Scientist: The target is a CHAP domain-containing protein from Echinicola strongylocentroti, possibly just one domain of it, and the design is a 63-residue minibinder.

The target sequence is MTDTLSIRHQVTATFLEEVGQLEVGKNNHGPAIKKYLASVGLGEGYAWCAAFVKWVLSENGLPASGANAWSPSWFPASRVIYQRNSEAKGNPQSGDVFGIYFSTKKRIAHVGFIHEWTEKYAVTVEGNTNDAGSREGDGVYRKKRLKRQIYAVADWITH

The starting binder is NLFFFLKFSKTFKAMFPQFMKLVKRQLKSGGSGSDDAKEDKKEMKILAVAMAQDLREEMEANQ

Where does the binder sit?

Colleague: It covers a site made mostly of loops. On the target, Leu42, Tyr46 and Trp70 offer large side chains to pack against, Gly66 offers exposed backbone, and Arg107 brings a positive charge from a strand. The binder's first helix lies against Trp70 and Ser73, while its second runs across most of the site. All the structures and binding effects here are computed predictions, with no measurement behind them.

Scientist: Take the starting binder as the current lead. What happens with two mutations in it, glutamine 18 to arginine and alanine 50 to arginine?

Colleague: That candidate is computed to be strongly unfavorable. Originally, Gln18 in the first helix rests on the target's Trp70, and Ala50 in the second on its Asn68. With both arginines, no reliable binding arrangement emerges. A long, charged side chain may not fit where alanine sits, but either mutation could be responsible.

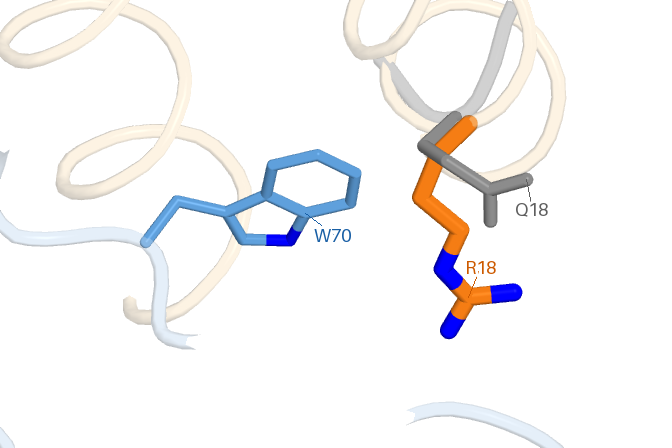
Glutamine 18 to arginine near Trp70, overlaid on the earlier pose, with the old side chain gray, the new one orange and target residues blue. These views use one predicted model apiece and draw its polar contacts as dashes; the text follows the consensus of the predictions, so the two can differ.

Scientist: What about glutamine 18 to tyrosine with lysine 45 to tyrosine?

Colleague: The pair is computed to be unfavorable. Tyr18 keeps the contact with the target's Trp70 and reaches Arg107, while Tyr45 lies against the target's Leu42 and Tyr46, as the lysine does. Hydrogen bonds to the target backbone even appear elsewhere, so the contacts don't explain the setback.

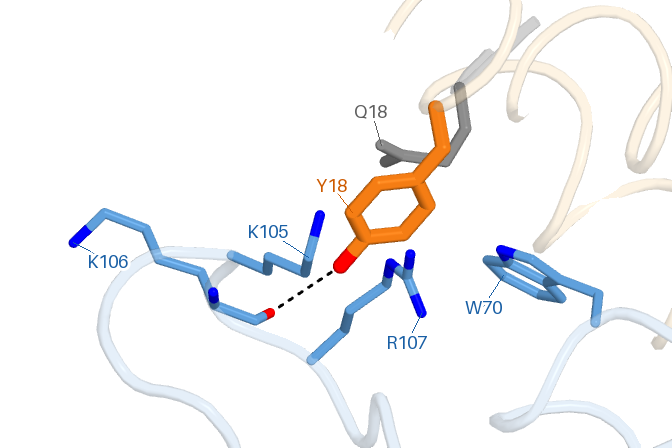
Glutamine 18 to tyrosine, with the target's Trp70, Lys105, Lys106 and Arg107.

Scientist: And lysine 45 to methionine with valine 49 to glycine?

Colleague: The computed effect is very unfavorable. In the lead, both residues cover the target's Leu42, with Val49 also against Gly41, but this candidate has no dependable placement. Glycine plausibly removes that packing and loosens the helix, though the methionine may contribute.

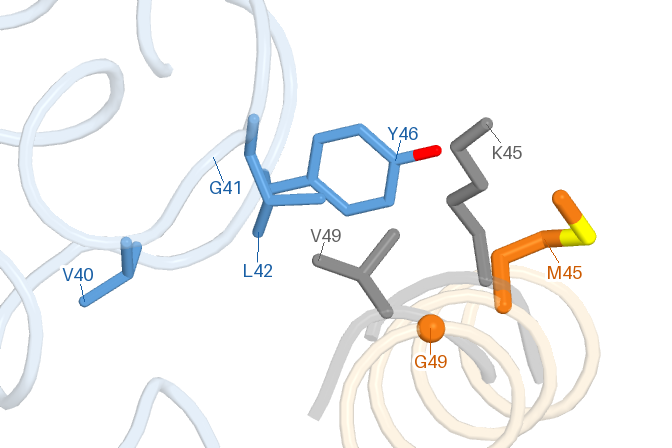
Lysine 45 to methionine and valine 49 to glycine, by the target's Val40, Gly41, Leu42 and Tyr46.

Scientist: How does alanine 14 to lysine fare with alanine 50 to glycine?

Colleague: This combination is computed to be favorable and becomes the current lead. The alanines rest on the target's Trp70 and Asn68 respectively, and their replacements only graze them. The gains lie elsewhere: the binder's Glu43 now packs against and hydrogen-bonds to Trp70, and its Glu57 settles against Ser65. Perhaps less bulk at position 50 lets the helix seat differently, but neither mutation is seen alone.

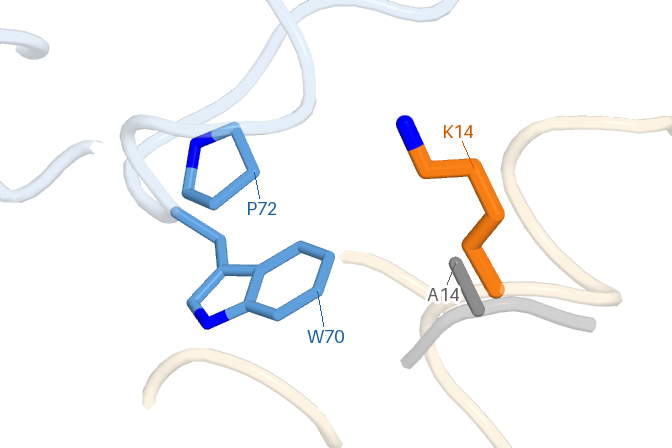
Alanine 14 to lysine, beside the target's Trp70 and Pro72.

Scientist: On that background, what do proline 17 to lysine and glutamine 18 to arginine do?

Colleague: They are computed to be favorable, so the current lead now carries all four mutations. Position 17, in the first helix, has no stable target contact either way, though losing proline may steady the helix. Arg18 keeps glutamine's packing on the target's Trp70 and adds a hydrogen bond to the Lys105 backbone, despite the like charge of nearby Arg107. Its acceptance here suggests Arg50 is the likelier problem in the double-arginine candidate.

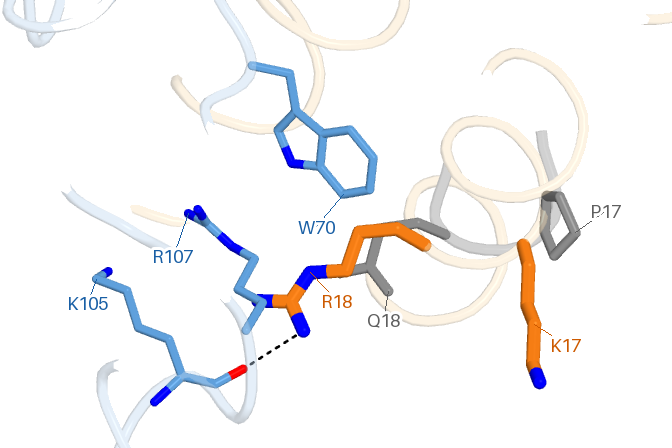
Proline 17 to lysine and glutamine 18 to arginine, with the target's Trp70, Lys105 and Arg107.

Scientist: What about phenylalanine 8 to leucine and alanine 61 to asparagine?

Colleague: The computed effect is neutral, and the lead stays. Position 8, in a loop, and position 61, late in the second helix, make no lasting target contact before or after.

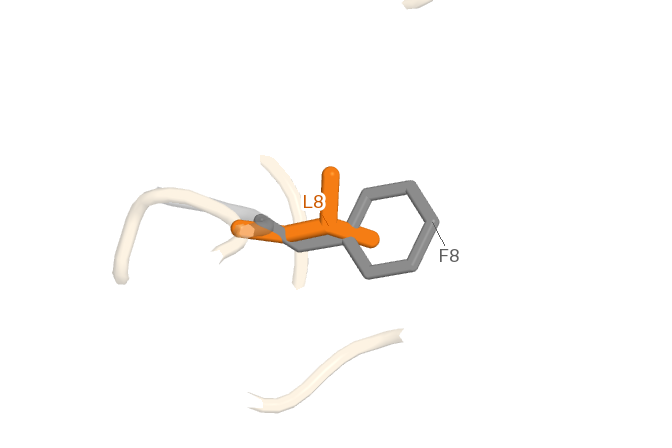
Phenylalanine 8 to leucine, with no target residue close enough to draw.

Scientist: Suppose we take lysine 42 to leucine and glutamate 57 to aspartate?

Colleague: That is computed to be unfavorable. The lead's Lys42 lies on the target's Tyr46 and hydrogen-bonds to the Gly45 backbone; leucine keeps only the packing. Glu57 meets the target's Ser65 and hydrogen-bonds to the Gly66 backbone, which the shorter aspartate merely brushes. Both positions seem to need polar groups with reach.

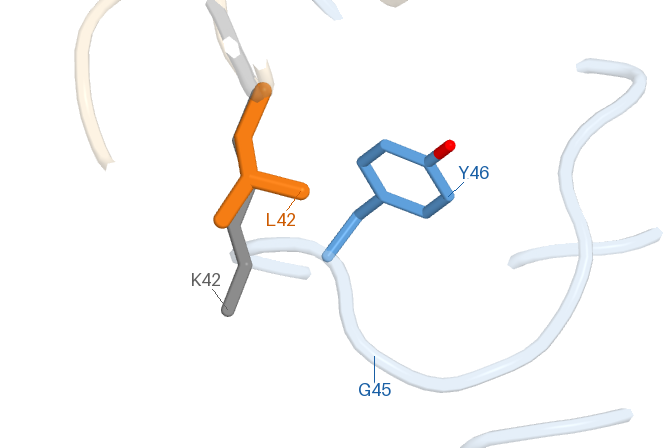
Lysine 42 to leucine, against the target's Gly45 and Tyr46.

Scientist: And lysine 7 to glutamine with aspartate 54 to valine?

Colleague: The prediction is essentially unchanged, so neither is kept. Loop position 7 stays clear of the target. In the second helix, Val54 packs against the target's Gly66, which aspartate hardly reaches, and the binder's Met15 picks up Asn68. Extra contact brings no evident benefit here.

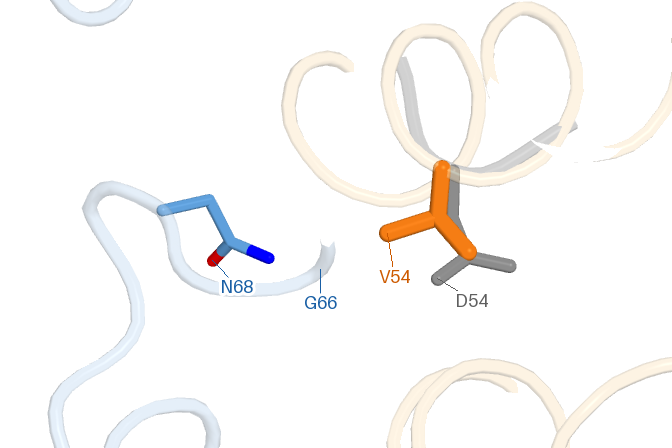
Aspartate 54 to valine, near the target's Gly66 and Asn68.

Scientist: What if leucine 6 to arginine accompanies lysine 7 to glutamine?

Colleague: This candidate is computed to be neutral and leaves the lead in place. Neither loop position engages the target in either version. The binder's Arg18 loses its hydrogen bond to Lys105, so that bond may be dispensable.

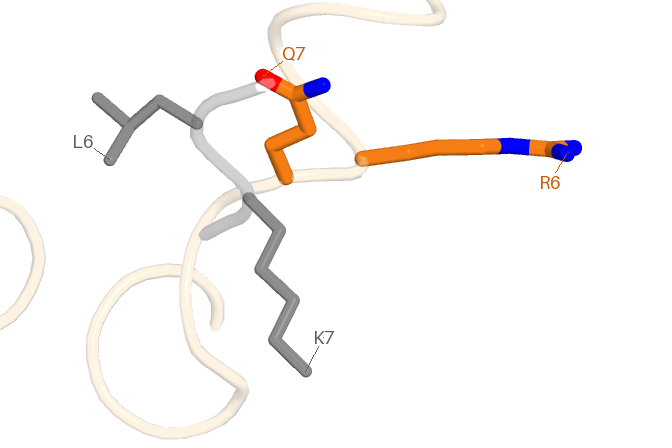
Leucine 6 to arginine and lysine 7 to glutamine, with the old binder overlaid on the new pose and no target residue in range.

Scientist: How about threonine 11 to histidine and methionine 15 to leucine?

Colleague: Together they are computed to be highly unfavorable. In the first helix, Thr11 rests on the target's Ser73, whereas the larger histidine meets Gly66 and Pro76. Leu15 still touches Trp70, as methionine does. However, the binder's Glu57 loses Ser65 and Gly66, and Arg18 loses its backbone bond, suggesting a disturbed fit across both helices.

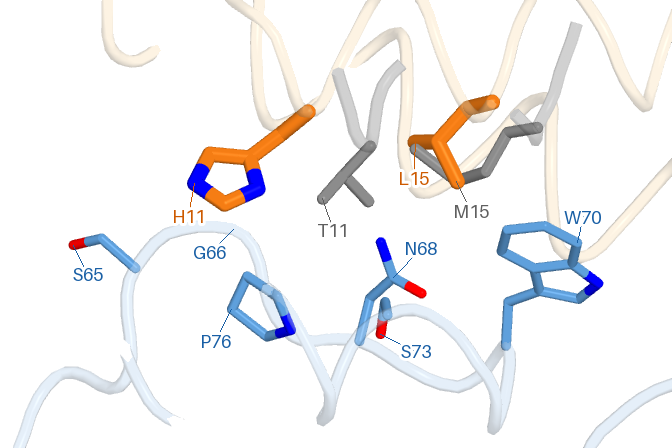
Threonine 11 to histidine and methionine 15 to leucine, among the target's Gly66, Trp70, Ser73 and Pro76.

Scientist: And glutamine 26 to leucine with aspartate 54 to valine?

Colleague: The computed result is about level with the lead, which stands. Position 26, in the first helix, remains off the interface. Val54 again tightens a glancing contact with the target's Gly66, and Met15 gains Asn68, while the binder's Lys14 slips off Trp70 and Arg18 releases Lys105. These shifts may cancel, or simply matter little.

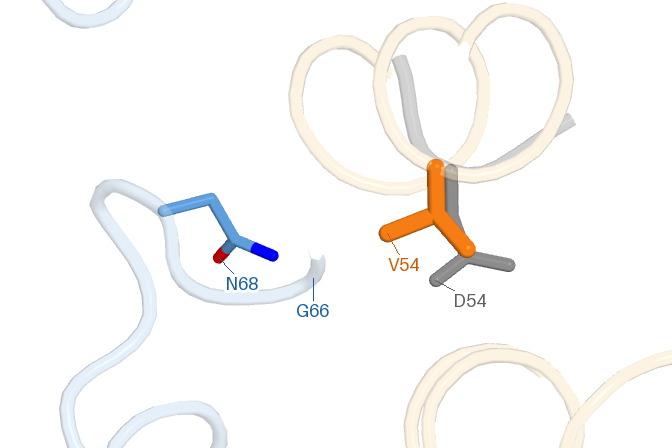
Aspartate 54 to valine, with the target's Gly66 and Asn68.

Scientist: What comes of lysine 7 to glutamine plus glycine 33 to aspartate?

Colleague: No real change is predicted, and they are not carried forward. Both sit in binder loops, without a persistent target contact before or after.

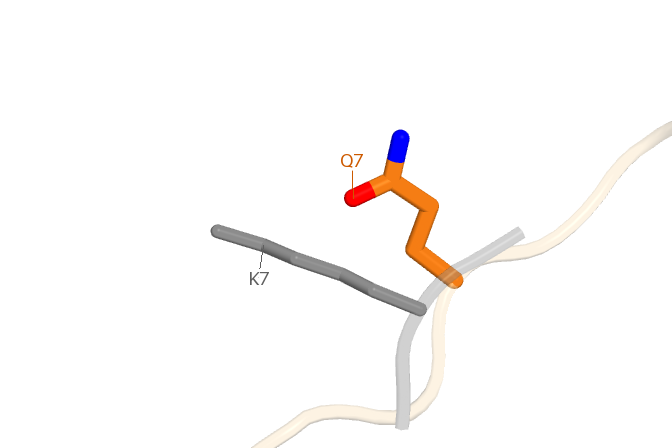
Lysine 7 to glutamine, with no target residue near enough to show.

Scientist: And lysine 7 to glutamine plus methionine 44 to histidine?

Colleague: That pairing is computed to be severely unfavorable. Neither original residue holds onto the target, yet the candidate has no credible docking position. Since Gln7 is tolerated in other combinations, suspicion falls on His44. The methionine may support the binder's own fold from the second helix, something interface contacts cannot show.

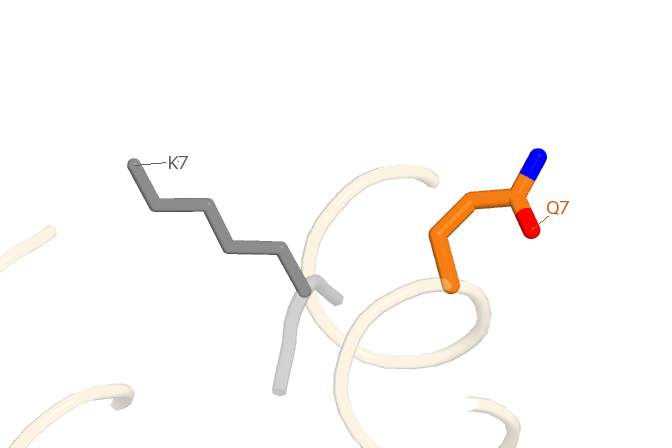
Lysine 7 to glutamine, overlaid on the earlier pose, with no target residue nearby.

Scientist: What about arginine 18 to lysine and isoleucine 46 to alanine?

Colleague: A large unfavorable effect is computed. In the lead, Arg18 meets the target's Trp70 and Lys105, and Ile46 nestles among its Tyr46, Ala69 and Trp70. The candidate's placement is uncertain. Alanine would probably leave that hydrophobic patch underfilled, though lysine also lacks arginine's flat, hydrogen-bonding tip.

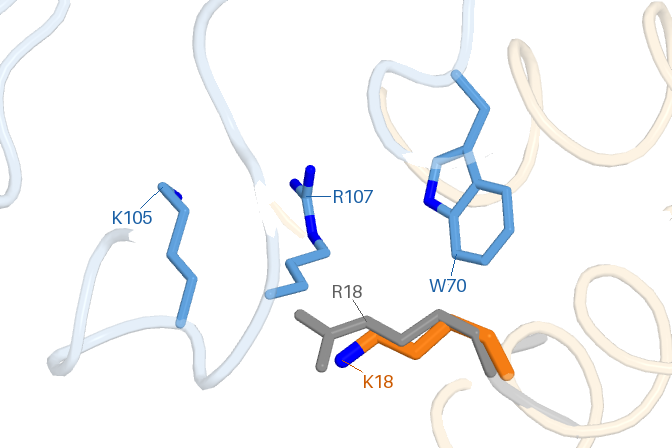
Arginine 18 to lysine, near the target's Trp70, Lys105 and Arg107.

Scientist: How do leucine 47 to valine and glutamate 57 to histidine compare?

Colleague: They are computed to be unfavorable. Val47, like leucine, touches the target's Trp70. His57 keeps Ser65 but lacks glutamate's hydrogen bond to the Gly66 backbone, and Arg18 loses its bond too. The binder's Gln53 gains one to the target's Val40 backbone, apparently without compensating.

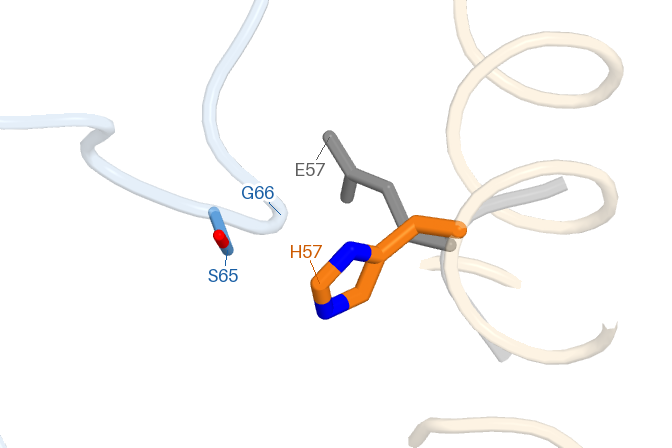
Glutamate 57 to histidine, beside the target's Ser65 and Gly66.

Scientist: And isoleucine 46 to phenylalanine with glutamate 57 to lysine?

Colleague: The prediction is strongly unfavorable, with no trustworthy pose. Phenylalanine may be too bulky for isoleucine's place among the target's Tyr46, Ala69 and Trp70. Lysine, meanwhile, cannot accept a hydrogen bond from the Gly66 backbone as glutamate can. Either could account for it.

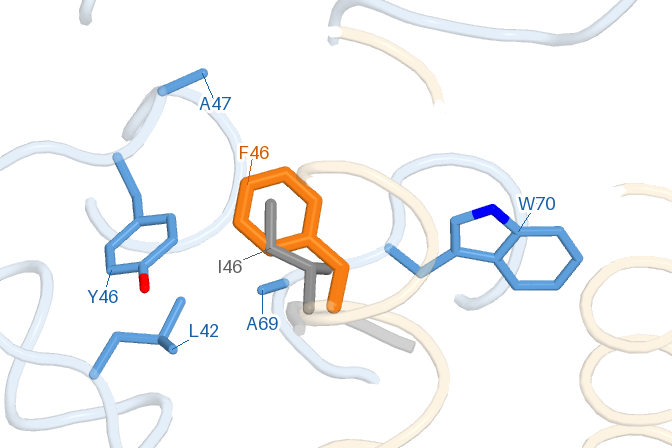
Isoleucine 46 to phenylalanine, with the target's Leu42, Tyr46, Ala69 and Trp70.

Scientist: What happens with threonine 11 to isoleucine and glutamate 43 to arginine?

Colleague: These are computed to be very unfavorable. The lead's Thr11 contacts the target's Ser73, and its Glu43 hydrogen-bonds to Trp70 and forms a salt bridge with Arg107. The candidate cannot be placed with confidence. Turning that attraction into repulsion is a plausible cause, although the bulkier Ile11 may share the blame.

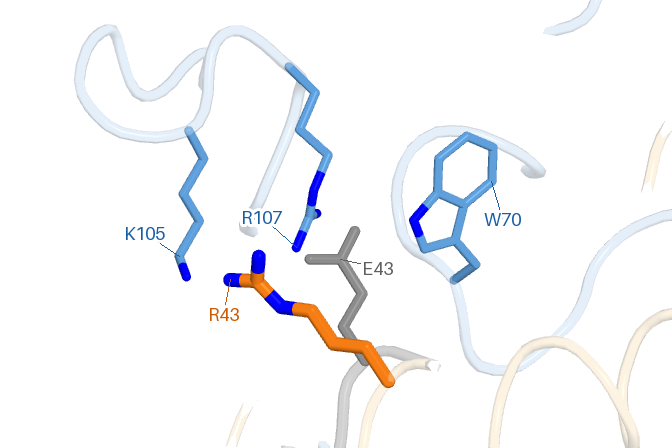
Glutamate 43 to arginine, overlaid on the earlier pose by the target's Trp70, Lys105 and Arg107.

Scientist: What about threonine 11 to serine and lysine 14 to glycine?

Colleague: The computed outcome is unfavorable. Ser11 trades threonine's packing on the target's Ser73 for a hydrogen bond to the Gly66 backbone. Lys14 lies against Trp70 in the current lead, but glycine scarcely touches it, and Arg18 loses its bond to Lys105. Less packing and a floppier first helix could both contribute.

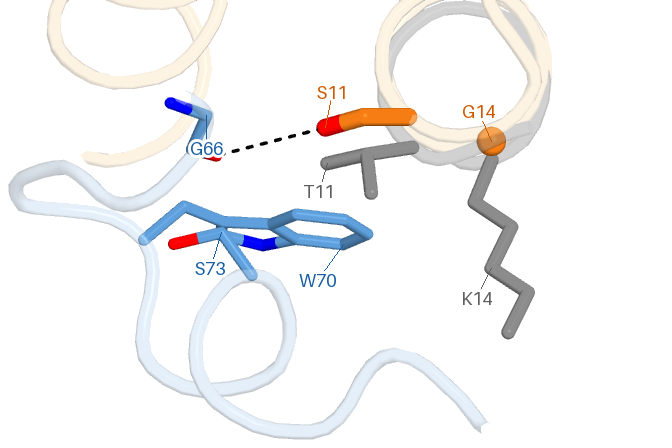
Threonine 11 to serine and lysine 14 to glycine, with the target's Gly66, Trp70 and Ser73.

Scientist: And methionine 15 to leucine with glutamate 57 to serine?

Colleague: This candidate is computed to be heavily unfavorable. Leu15 retains the target's Trp70, but the short Ser57 loses glutamate's hold on Ser65 and Gly66. The binder's Thr11 shifts from Ser73 to Gly66, and Arg18 releases Lys105, while Gln53 bonds to the Val40 backbone. Both Leu15 candidates fare badly, so its branched shape may also hurt.

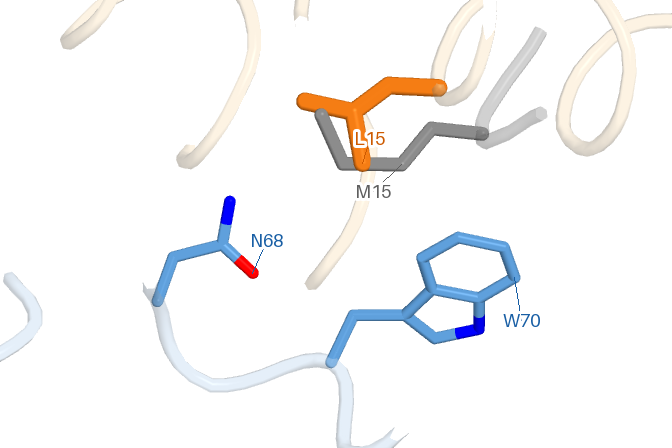
Methionine 15 to leucine, near the target's Asn68 and Trp70.

Scientist: So which design comes out best?

Colleague: The one combining alanine 14 to lysine, proline 17 to lysine, glutamine 18 to arginine and alanine 50 to glycine. It is predicted to improve on the start, with a confidently modelled interface.

Its sequence is NLFFFLKFSKTFKKMFKRFMKLVKRQLKSGGSGSDDAKEDKKEMKILAVGMAQDLREEMEANQ

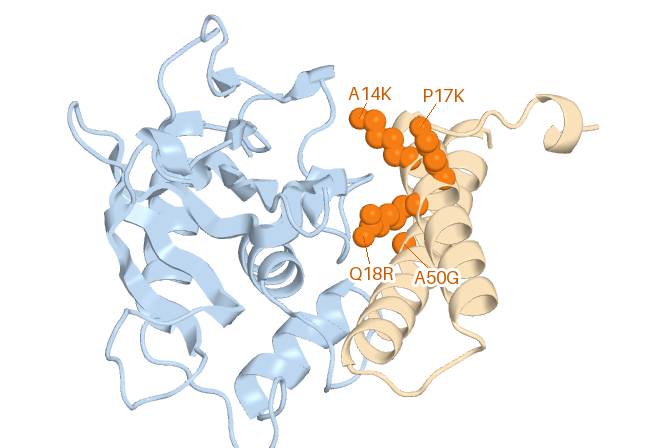
The final complex, with the target pale blue, the binder pale orange and side chains that differ from the start as orange spheres.

Scientist: What does this target want from a binder?

Colleague: The mutations all come in pairs, so individual preferences are inferences. The predictions favor surrounding the target's Trp70 with the binder's hydrophobic Met15, Ile46 and Leu47, plus the long side chains of Lys14 and Arg18. The binder's Lys45 and Val49 cover the target's Leu42, and Thr11 suits Ser73. Around that packing, they favor polar side chains with reach: Glu43 for the target's Trp70 and Arg107, Glu57 for its Gly66 backbone, and Lys42 for its Gly45 backbone.

They argue against bulk at binder position 50, resizing Ile46, stripping Val49, reversing the charge at 43, and replacing Glu57 or the seemingly uninvolved Met44. The loop mutations tried make little predicted difference, and added contacts alone are no guarantee of a better design.